# Fitting a nanobody to a DUF2513 protein

A loop methionine is the landmark of this site on the target, a DUF2513 domain-containing protein from Hyphomicrobiales. The site also includes a short stretch of strand and several acidic side chains.

Target sequence: MDLIRELMLKLEAIPLRAGGIFHLEPEDSEISVPGYDADAIAYHLSLINDAGLIDDGGIRPMVGIGFRGFTWEGHDFIDSVRDPEIWKRTSVAVKEVGGFTLDLVKSLAKGFIKKQIEQHTGVQLDL

Starting nanobody: EVQLVESGGGLVQTGDSLRLSCAASGSTSSIKTWAWFRQAPGKQRELVARVSDTGYIRYADFAKVRFTISRDTAKQTVYLQMSSLRPEDTAVYYCAVATRWDEYWGQGTQVTVSS

Modelled complex:
């Protein structure tokens, strides 16, 4: 689960060019994460793509996948888990439940964001 | 833009060795991955081996023992050394390269292994 967040943060940092589709290969330095080999990177990129979080541009490169940006769902997910404190609390809660989906992770992160805002402002958020 | 010129294909006997070469010209500093693919009649094109600009190498399972990919960075050339060739290795072999934004393919070279 930590790898999906780290990969999405690294993808966000790629300087995409207008009209171009970046060719992501698992060994690329742009998406290297300490402690994970190229096979782990490849598998988690395929999960991110299959979950509809990135726009692959509709291409099949000879190696890896295309990357043209995040979908709306991808932006929503990364905004939910970006804050390290929110992520820490979300990770603990996911472990206590005994499993996860990307939808559960996002929902928990948004719940912790809501709590943090309410504690800071004194305003109770509904919805 | 990158141009690829393949060489070294031909007709050989079972058990023979053969070395394929692929020379790149043009904007070669942008190449991050060099690869060999093959396509046998009636089959889909499949990866044989690839090497990155950082030296990372990956082989298809059928190629791990008998084939070796190597690169001469001074000549901008990638090689495929094939040994202990079998009739099932008969295919058109393609050189390919990838950059961050594009990929380029050679014309292919025929390798035929007779029994």
């Amino acid at each position: 689960m930590d790898l999906i967040r780290e990969l999405m943060l690294k993808l966000e940092a790629i300087p995409l060019r207008a009209g171009g589709i970046f060719h992501l290969e698992p060994e690329d330095s742009e998406i290297s994460v300490p402690g994970y080999d190229a096979d782990a990177i490849a598998y988690h990129l395929s999960l991110i793509n299959d979950a509809g979080l990135i726009d692959d541009g509709g291409i099949r490169p000879m190696v890896g996948i295309g990357f043209r940006g995040f979908t709306w769902e991808g932006h929503d997910f990364i905004d939910s888990v970006r804050d390290p404190e929110i992520w820490k609390r979300t990770s603990v809660a996911v472990k206590e439940v005994g499993g996860f989906t990307l939808d559960l992770v996002k929902s928990l992160a948004k719940g912790f964001i809501k709590k943090q805002i309410e504690q800071h402002t004194g305003v109770q958020l509904d919805l | 833009e990158v141009q690829l010129v393949e060489s070294g294909g031909g007709l050989v006997q079972t058990g023979d060795s053969l070395r394929l070469s692929c020379a790149a010209s043009g904007s070669t500093s942008s190449i991050k991955t060099w690869a060999w693919f093959r396509q046998a009649p009636g089959k889909q094109r499949e990866l044989v081996a690839r090497v990155s600009d950082t030296g990372y190498i990956r082989y298809a399972d059928f190629a791990k023992v008998r084939f070796t990919i190597s690169r001469d960075t001074a000549k901008q050339t990638v090689y495929l050394q094939m040994s202990s060739l079998r009739p099932e290795d008969t295919a058109v072999y393609y050189c390919a390269v990838a950059t961050r934004w594009d990929e380029y393919w050679g014309q292919g070279t025929q390798v035929t292994v007779s029994s």

In the starting model, target Met62 lay against binder Thr33, Ala35, Phe37, Ala98, Glu103 and Trp105. The binder's CDR3 met the strand at target Phe22 and His23, while its basic residues paired with target Glu27, Asp28, Glu30 and Asp39. All structures and binding effects here were computed, not measured. Below, residues belong to the binder unless assigned to the target.

## 1. p.Arg100Thr and p.Glu103Met

On this prediction, p.Arg100Thr with p.Glu103Met would make binding far weaker than in the starting design, which remained the current lead. Arg100 had rested on target Phe22, shared a backbone hydrogen bond with target His23 and formed a salt bridge with target Glu30. Glu103 had hydrogen-bonded to the backbone of target Met62. The variant could not be placed reliably, and either mutation may have been responsible.

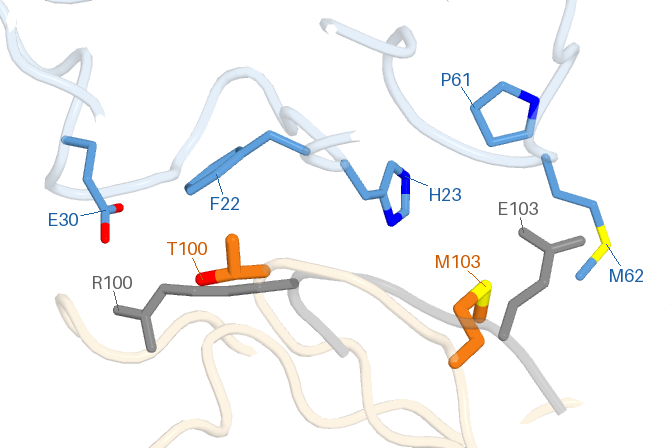
Mutations p.Arg100Thr and p.Glu103Met near target Phe22, His23, Glu30 and Met62, with old side chains gray, new ones orange and target residues blue. Here and below, any dashes link polar atoms that lie close in one sampled model; some don't hold up in repeat predictions, and the text doesn't count them.

## 2. p.Lys32Ser and p.Tyr56Lys

Modelling suggested that p.Lys32Ser with p.Tyr56Lys may render the nanobody a far weaker binder. In CDR1, Lys32 had engaged target Asp28, Glu25 and the His23 backbone; in CDR2, Tyr56 had leaned on target Glu27 and Ala38. No dependable complex emerged. Serine cannot replace lysine's charge or reach, although its effect was not isolated.

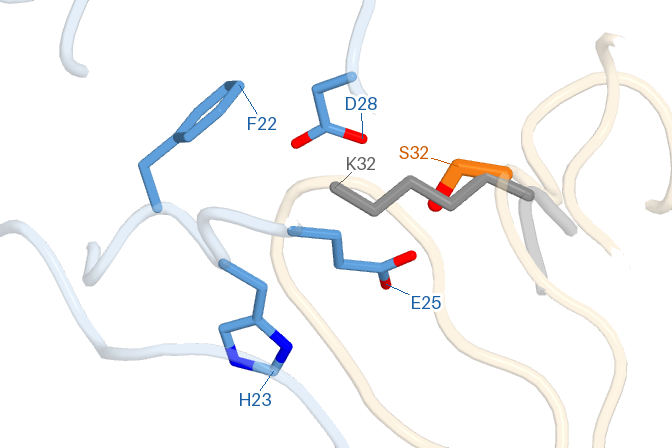
Mutation p.Lys32Ser beside target His23, Glu25 and Asp28.

## 3. p.Tyr56Phe

For p.Tyr56Phe, the predicted effect on binding was roughly neutral. The ring still met target Glu27 but lost target Ala38, suggesting that neither the hydroxyl nor that contact mattered much. Tyrosine was retained.

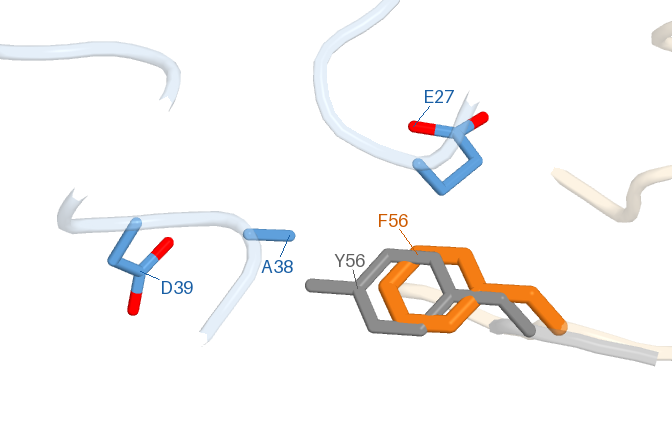
Mutation p.Tyr56Phe with target Glu27, Ala38 and Asp39.

## 4. p.Thr33Val

When p.Thr33Val was introduced, the modelled complex was far weaker. Thr33 in CDR1 had touched target Met62 and hydrogen-bonded to target Glu25. Valine has nearly the same shape but a methyl in place of the hydroxyl, so the missing hydrogen bond was the likely cause, though the variant's geometry was uncertain.

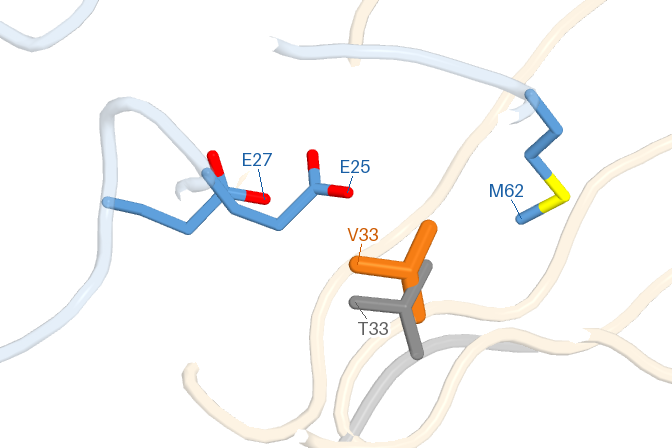
Mutation p.Thr33Val among target Glu25, Glu27 and Met62.

## 5. p.Arg50Trp and p.Asp102Leu

By this calculation, p.Arg50Trp with p.Asp102Leu would weaken binding greatly. Arg50 in CDR2 had paired with target Glu27 and lain against target Val63, whereas Asp102 only grazed target Arg17 and His23. With no trustworthy structure to inspect, the bulky, uncharged indole facing an acid was only the likelier suspect.

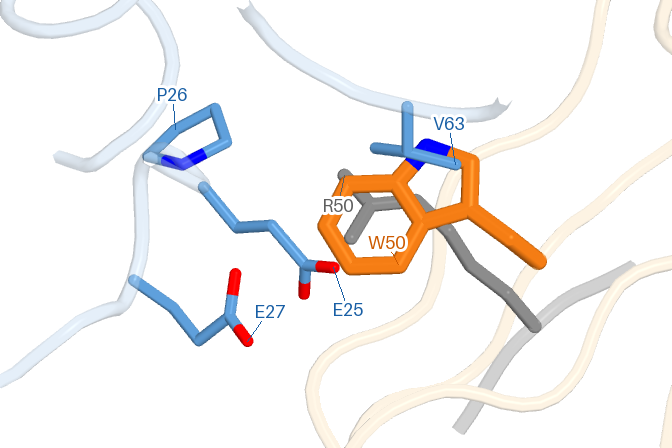
Mutation p.Arg50Trp near target Glu25, Glu27 and Val63.

## 6. p.Val97Phe and p.Ala98Lys

The CDR3 pair p.Val97Phe and p.Ala98Lys was predicted to leave the nanobody a weaker binder than the current lead. Ala98 had sat against target Met62, which Val97 scarcely reached. The new arrangement was unresolved; added bulk, or a charge beside the methionine, may have been hard to accommodate.

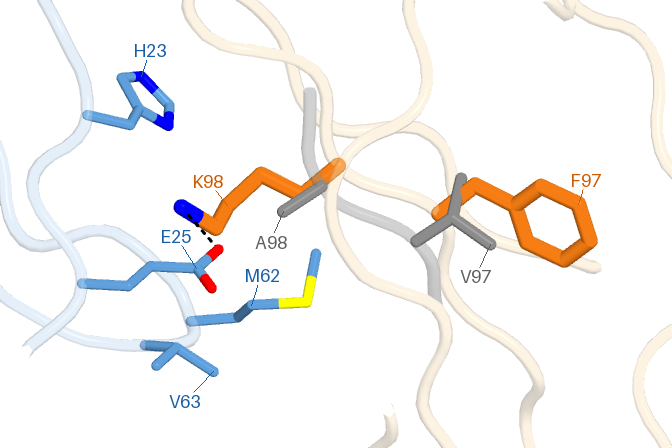
Mutations p.Val97Phe and p.Ala98Lys with target His23, Glu25, Met62 and Val63.

## 7. p.Ala98Gln and p.Arg100Lys

For p.Ala98Gln with p.Arg100Lys, the computed effect on binding was favorable, and this variant became the current lead. Where alanine had met only target Met62, Gln98 also reached target His23, Glu25 and Val63. It hydrogen-bonded to that glutamate and to the target backbone at Met62 and Val63. Lys100 preserved arginine's interactions and added a hydrogen bond from its backbone to target His23.

In exchange, Thr33 and Trp105 lost contact with target Met62, and Trp101 lost its hydrogen bond to target His23. Glutamine's neutral amide, both donor and acceptor, plausibly explained the gain, but the two mutations were not separated.

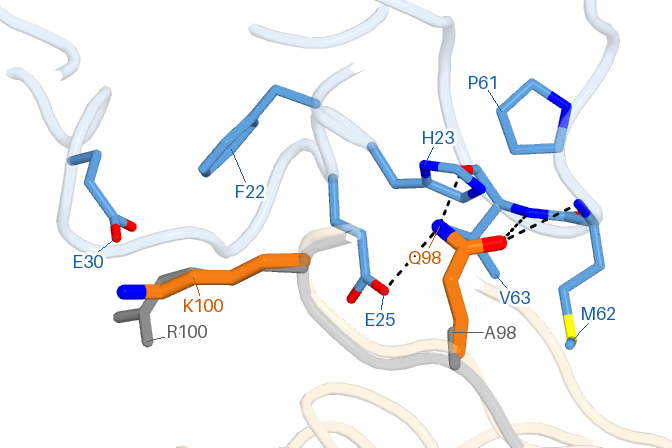
Mutations p.Ala98Gln and p.Arg100Lys with target His23, Glu25, Glu30, Met62 and Val63.

## 8. p.Asp102Asn

With p.Asp102Asn introduced, the predicted complex was about as tight as the current lead's. Both side chains merely brushed target His23, so the charge here seemed unimportant. Aspartate stayed.

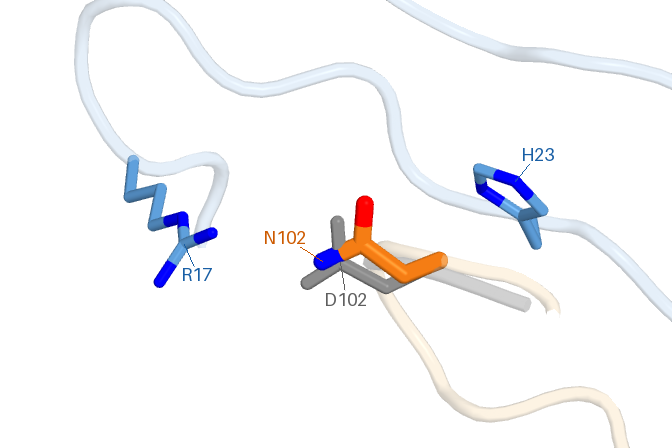
Mutation p.Asp102Asn beside target Arg17 and His23.

## 9. p.Arg58Ser and p.Ala96Ile

On this prediction, p.Arg58Ser with p.Ala96Ile would make binding much weaker. In the current lead, Arg58 formed a salt bridge with target Asp39, and Ala96 touched target Met62. The variant found no convincing placement, which could reflect the lost ion pair or crowding by the branched isoleucine.

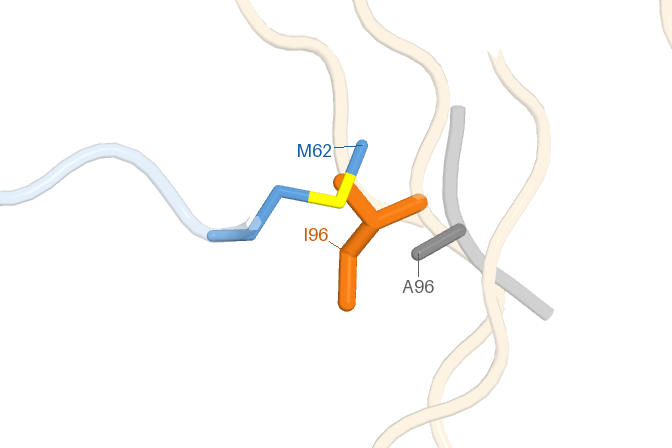
Mutation p.Ala96Ile next to target Met62.

## 10. p.Ala96Glu and p.Tyr104Trp

The model indicated that p.Ala96Glu with p.Tyr104Trp may render the nanobody far less able to bind. Its position on the target was undetermined. Tyr104 had made no lasting contact, so suspicion fell on swapping the small Ala96 for a carboxylate beside the hydrophobic target Met62.

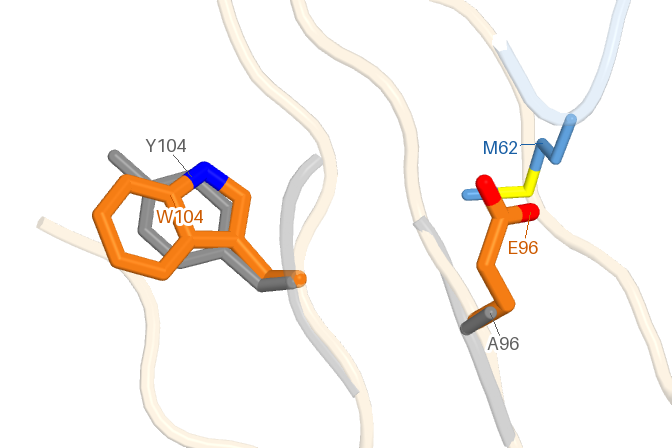
Mutations p.Ala96Glu and p.Tyr104Trp, superimposed on the earlier design's pose, with target Met62.

## 11. p.Thr54Ser and p.Arg58Gly

The expected effect of p.Thr54Ser with p.Arg58Gly, both in CDR2, was about neutral for binding, and neither was kept. Ser54 gained a glancing contact with target Glu27, while Gly58 gave up the salt bridge to target Asp39. That bridge therefore looked dispensable, pointing to Ile96 as the likelier problem in variant 9.

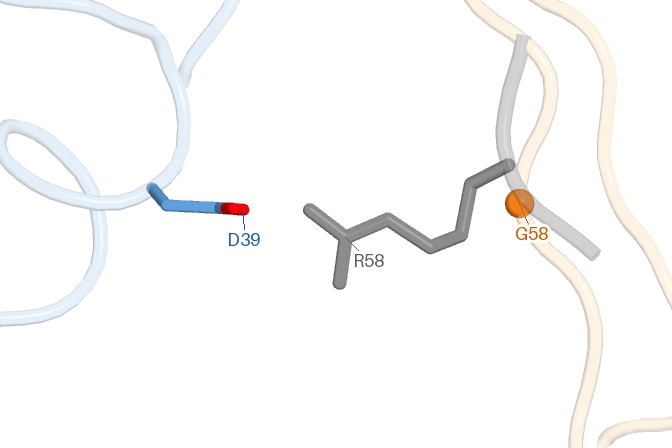
Mutation p.Arg58Gly with target Asp39.

## 12. p.Ser52Arg

When p.Ser52Arg was introduced, the modelled complex was far tighter, making this the current lead. Ser52 in CDR2 had made no persistent contact. Arginine formed salt bridges with target Glu25 and Asp28 and lay along target Glu27; its length and broad, positive guanidinium apparently suited this acidic loop. Thr33 and Trp105 also regained target Met62, although Gln98 lost its packing against target Val63 and Lys100 its extra bond to target His23.

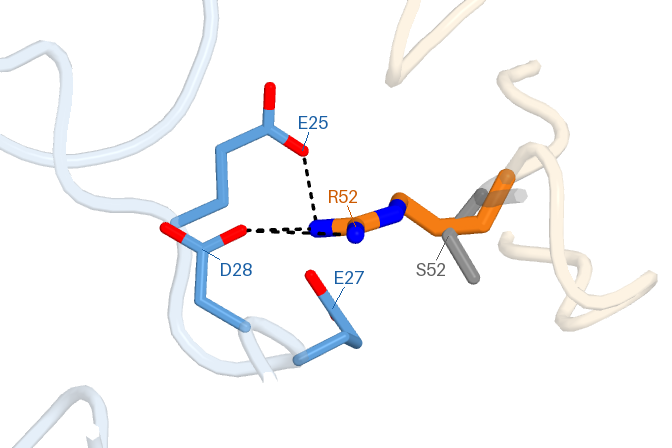
Mutation p.Ser52Arg among target Glu25, Glu27 and Asp28.

## 13. p.Thr33Gly

By this calculation, p.Thr33Gly would make binding far weaker. Glycine lost both the hydrogen bond to target Glu25 and the contact with target Met62. Lys32 and Arg50 picked up salt bridges to that glutamate, evidently without compensating. As with valine, the result argued for a hydroxyl here.

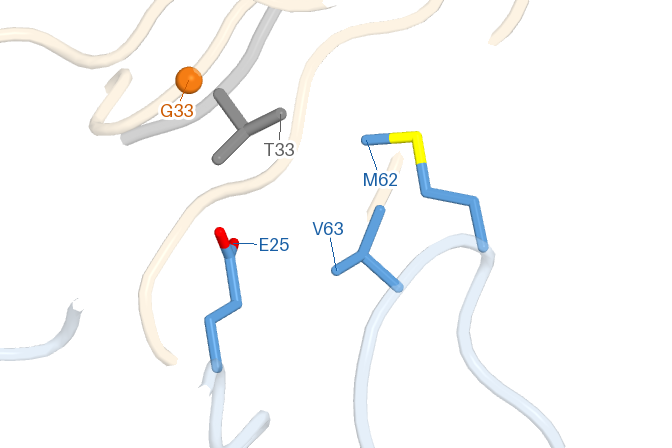
Mutation p.Thr33Gly near target Glu25, Met62 and Val63.

## 14. p.Tyr56Thr

The mutation p.Tyr56Thr was predicted to leave binding about equal to the current lead's, and was not adopted. Threonine lost the ring's contact with target Glu27, which instead paired with Arg58, and Trp105 slipped off target Met62. An aromatic residue at position 56 appeared optional.

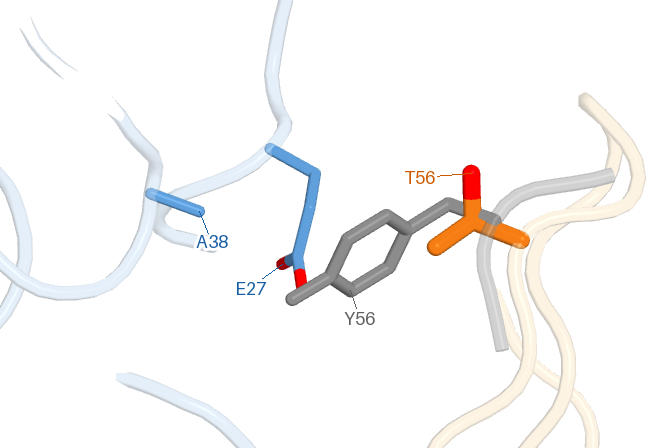
Mutation p.Tyr56Thr beside target Glu27 and Ala38.

## 15. p.Arg52Ser and p.Glu103Leu

For p.Arg52Ser with p.Glu103Leu, the computed effect on binding was strongly unfavorable. Serine surrendered the salt bridges to target Glu25 and Asp28. Leu103 traded a hydrogen bond to the target Met62 backbone for packing against that residue, which Trp105 no longer touched, while Gln98 settled against target Glu25. Reversing variant 12 could account for the loss, leaving leucine's own effect unclear.

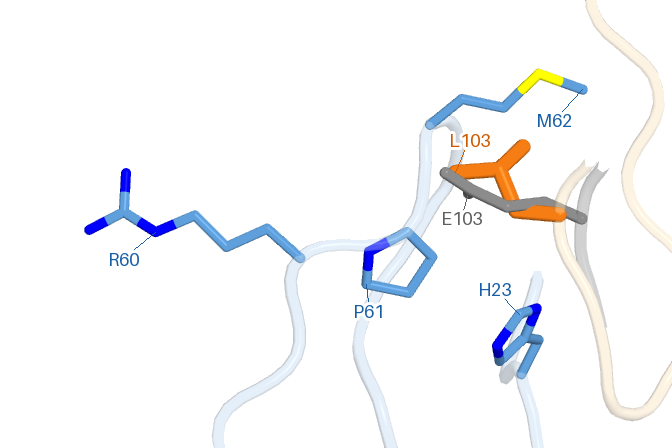
Mutation p.Glu103Leu with target His23, Pro61 and Met62.

## 16. p.Arg50Tyr

With p.Arg50Tyr in place, the predicted complex was weaker. Tyrosine still touched target Val63 but replaced the salt bridge to target Glu27 with a hydrogen bond. A new bridge from Lys32 to target Glu25 did not make up the difference. Like the tryptophan variant, this suggested a preference for positive charge here.

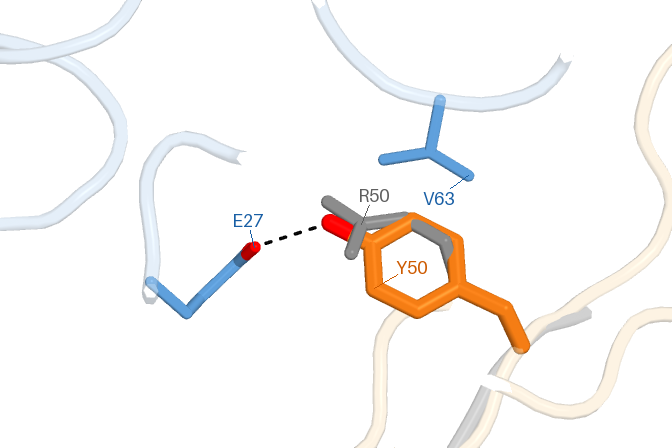
Mutation p.Arg50Tyr near target Glu27 and Val63.

## 17. p.Arg52Ser and p.Gln98Lys

On this prediction, p.Arg52Ser with p.Gln98Lys would make binding far weaker. The pair removed the arginine bridging target Glu25 and Asp28 and the amide bonded to target Glu25, Met62 and Val63, and no reliable binding mode remained. Lysine's side chain cannot accept hydrogen bonds and may fit poorly, but here, as in variant 6, it came with another mutation.

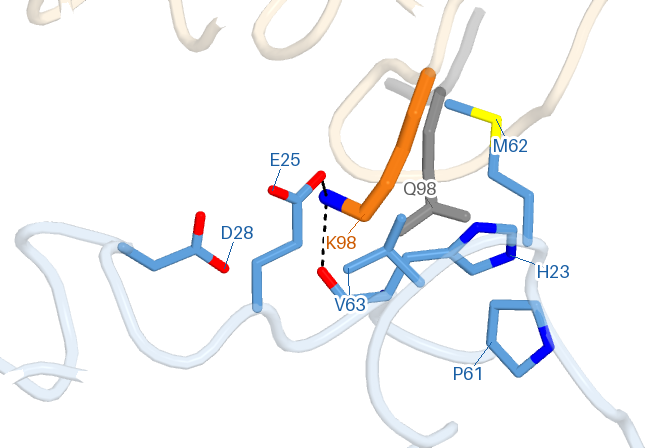
Mutation p.Gln98Lys among target His23, Glu25, Met62 and Val63.

## What this target wants from a binder

The best design was variant 12, carrying p.Ser52Arg, p.Ala98Gln and p.Arg100Lys. It was predicted to bind far better than the start, with a confidently modelled interface.

Final sequence: EVQLVESGGGLVQTGDSLRLSCAASGSTSSIKTWAWFRQAPGKQRELVARVRDTGYIRYADFAKVRFTISRDTAKQTVYLQMSSLRPEDTAVYYCAVQTKWDEYWGQGTQVTVSS

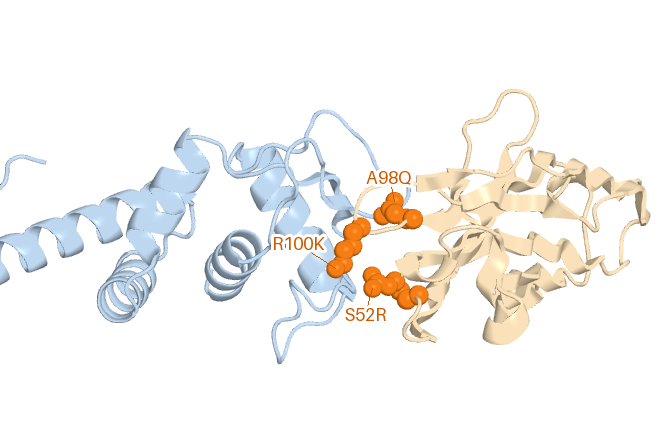
The whole final complex, with the target pale blue, the binder pale orange and side chains that differ from the start as orange spheres.

The predictions favored long, basic side chains facing target Glu25, Glu27 and Asp28: clearly Arg52, also Arg50, and probably Lys32. They also favored the hydroxyl of Thr33 beside target Glu25.

Around target Met62, the preferred models combined small Ala35 and Ala96 with aromatic Phe37 and Trp105, while Gln98 and Glu103 bonded to the target backbone. Lys100 held the strand and target Glu30, and Trp101, never mutated, covered target Leu16, Arg17 and Gly20 through Phe22.

Positions 54, 56, 58 and 102 tolerated some substitutions without gain. The predictions argued against removing the hydroxyl at 33 or the charge at 50 or 52 and, less certainly because those mutations came in pairs, against larger residues at 96 or lysine at 98.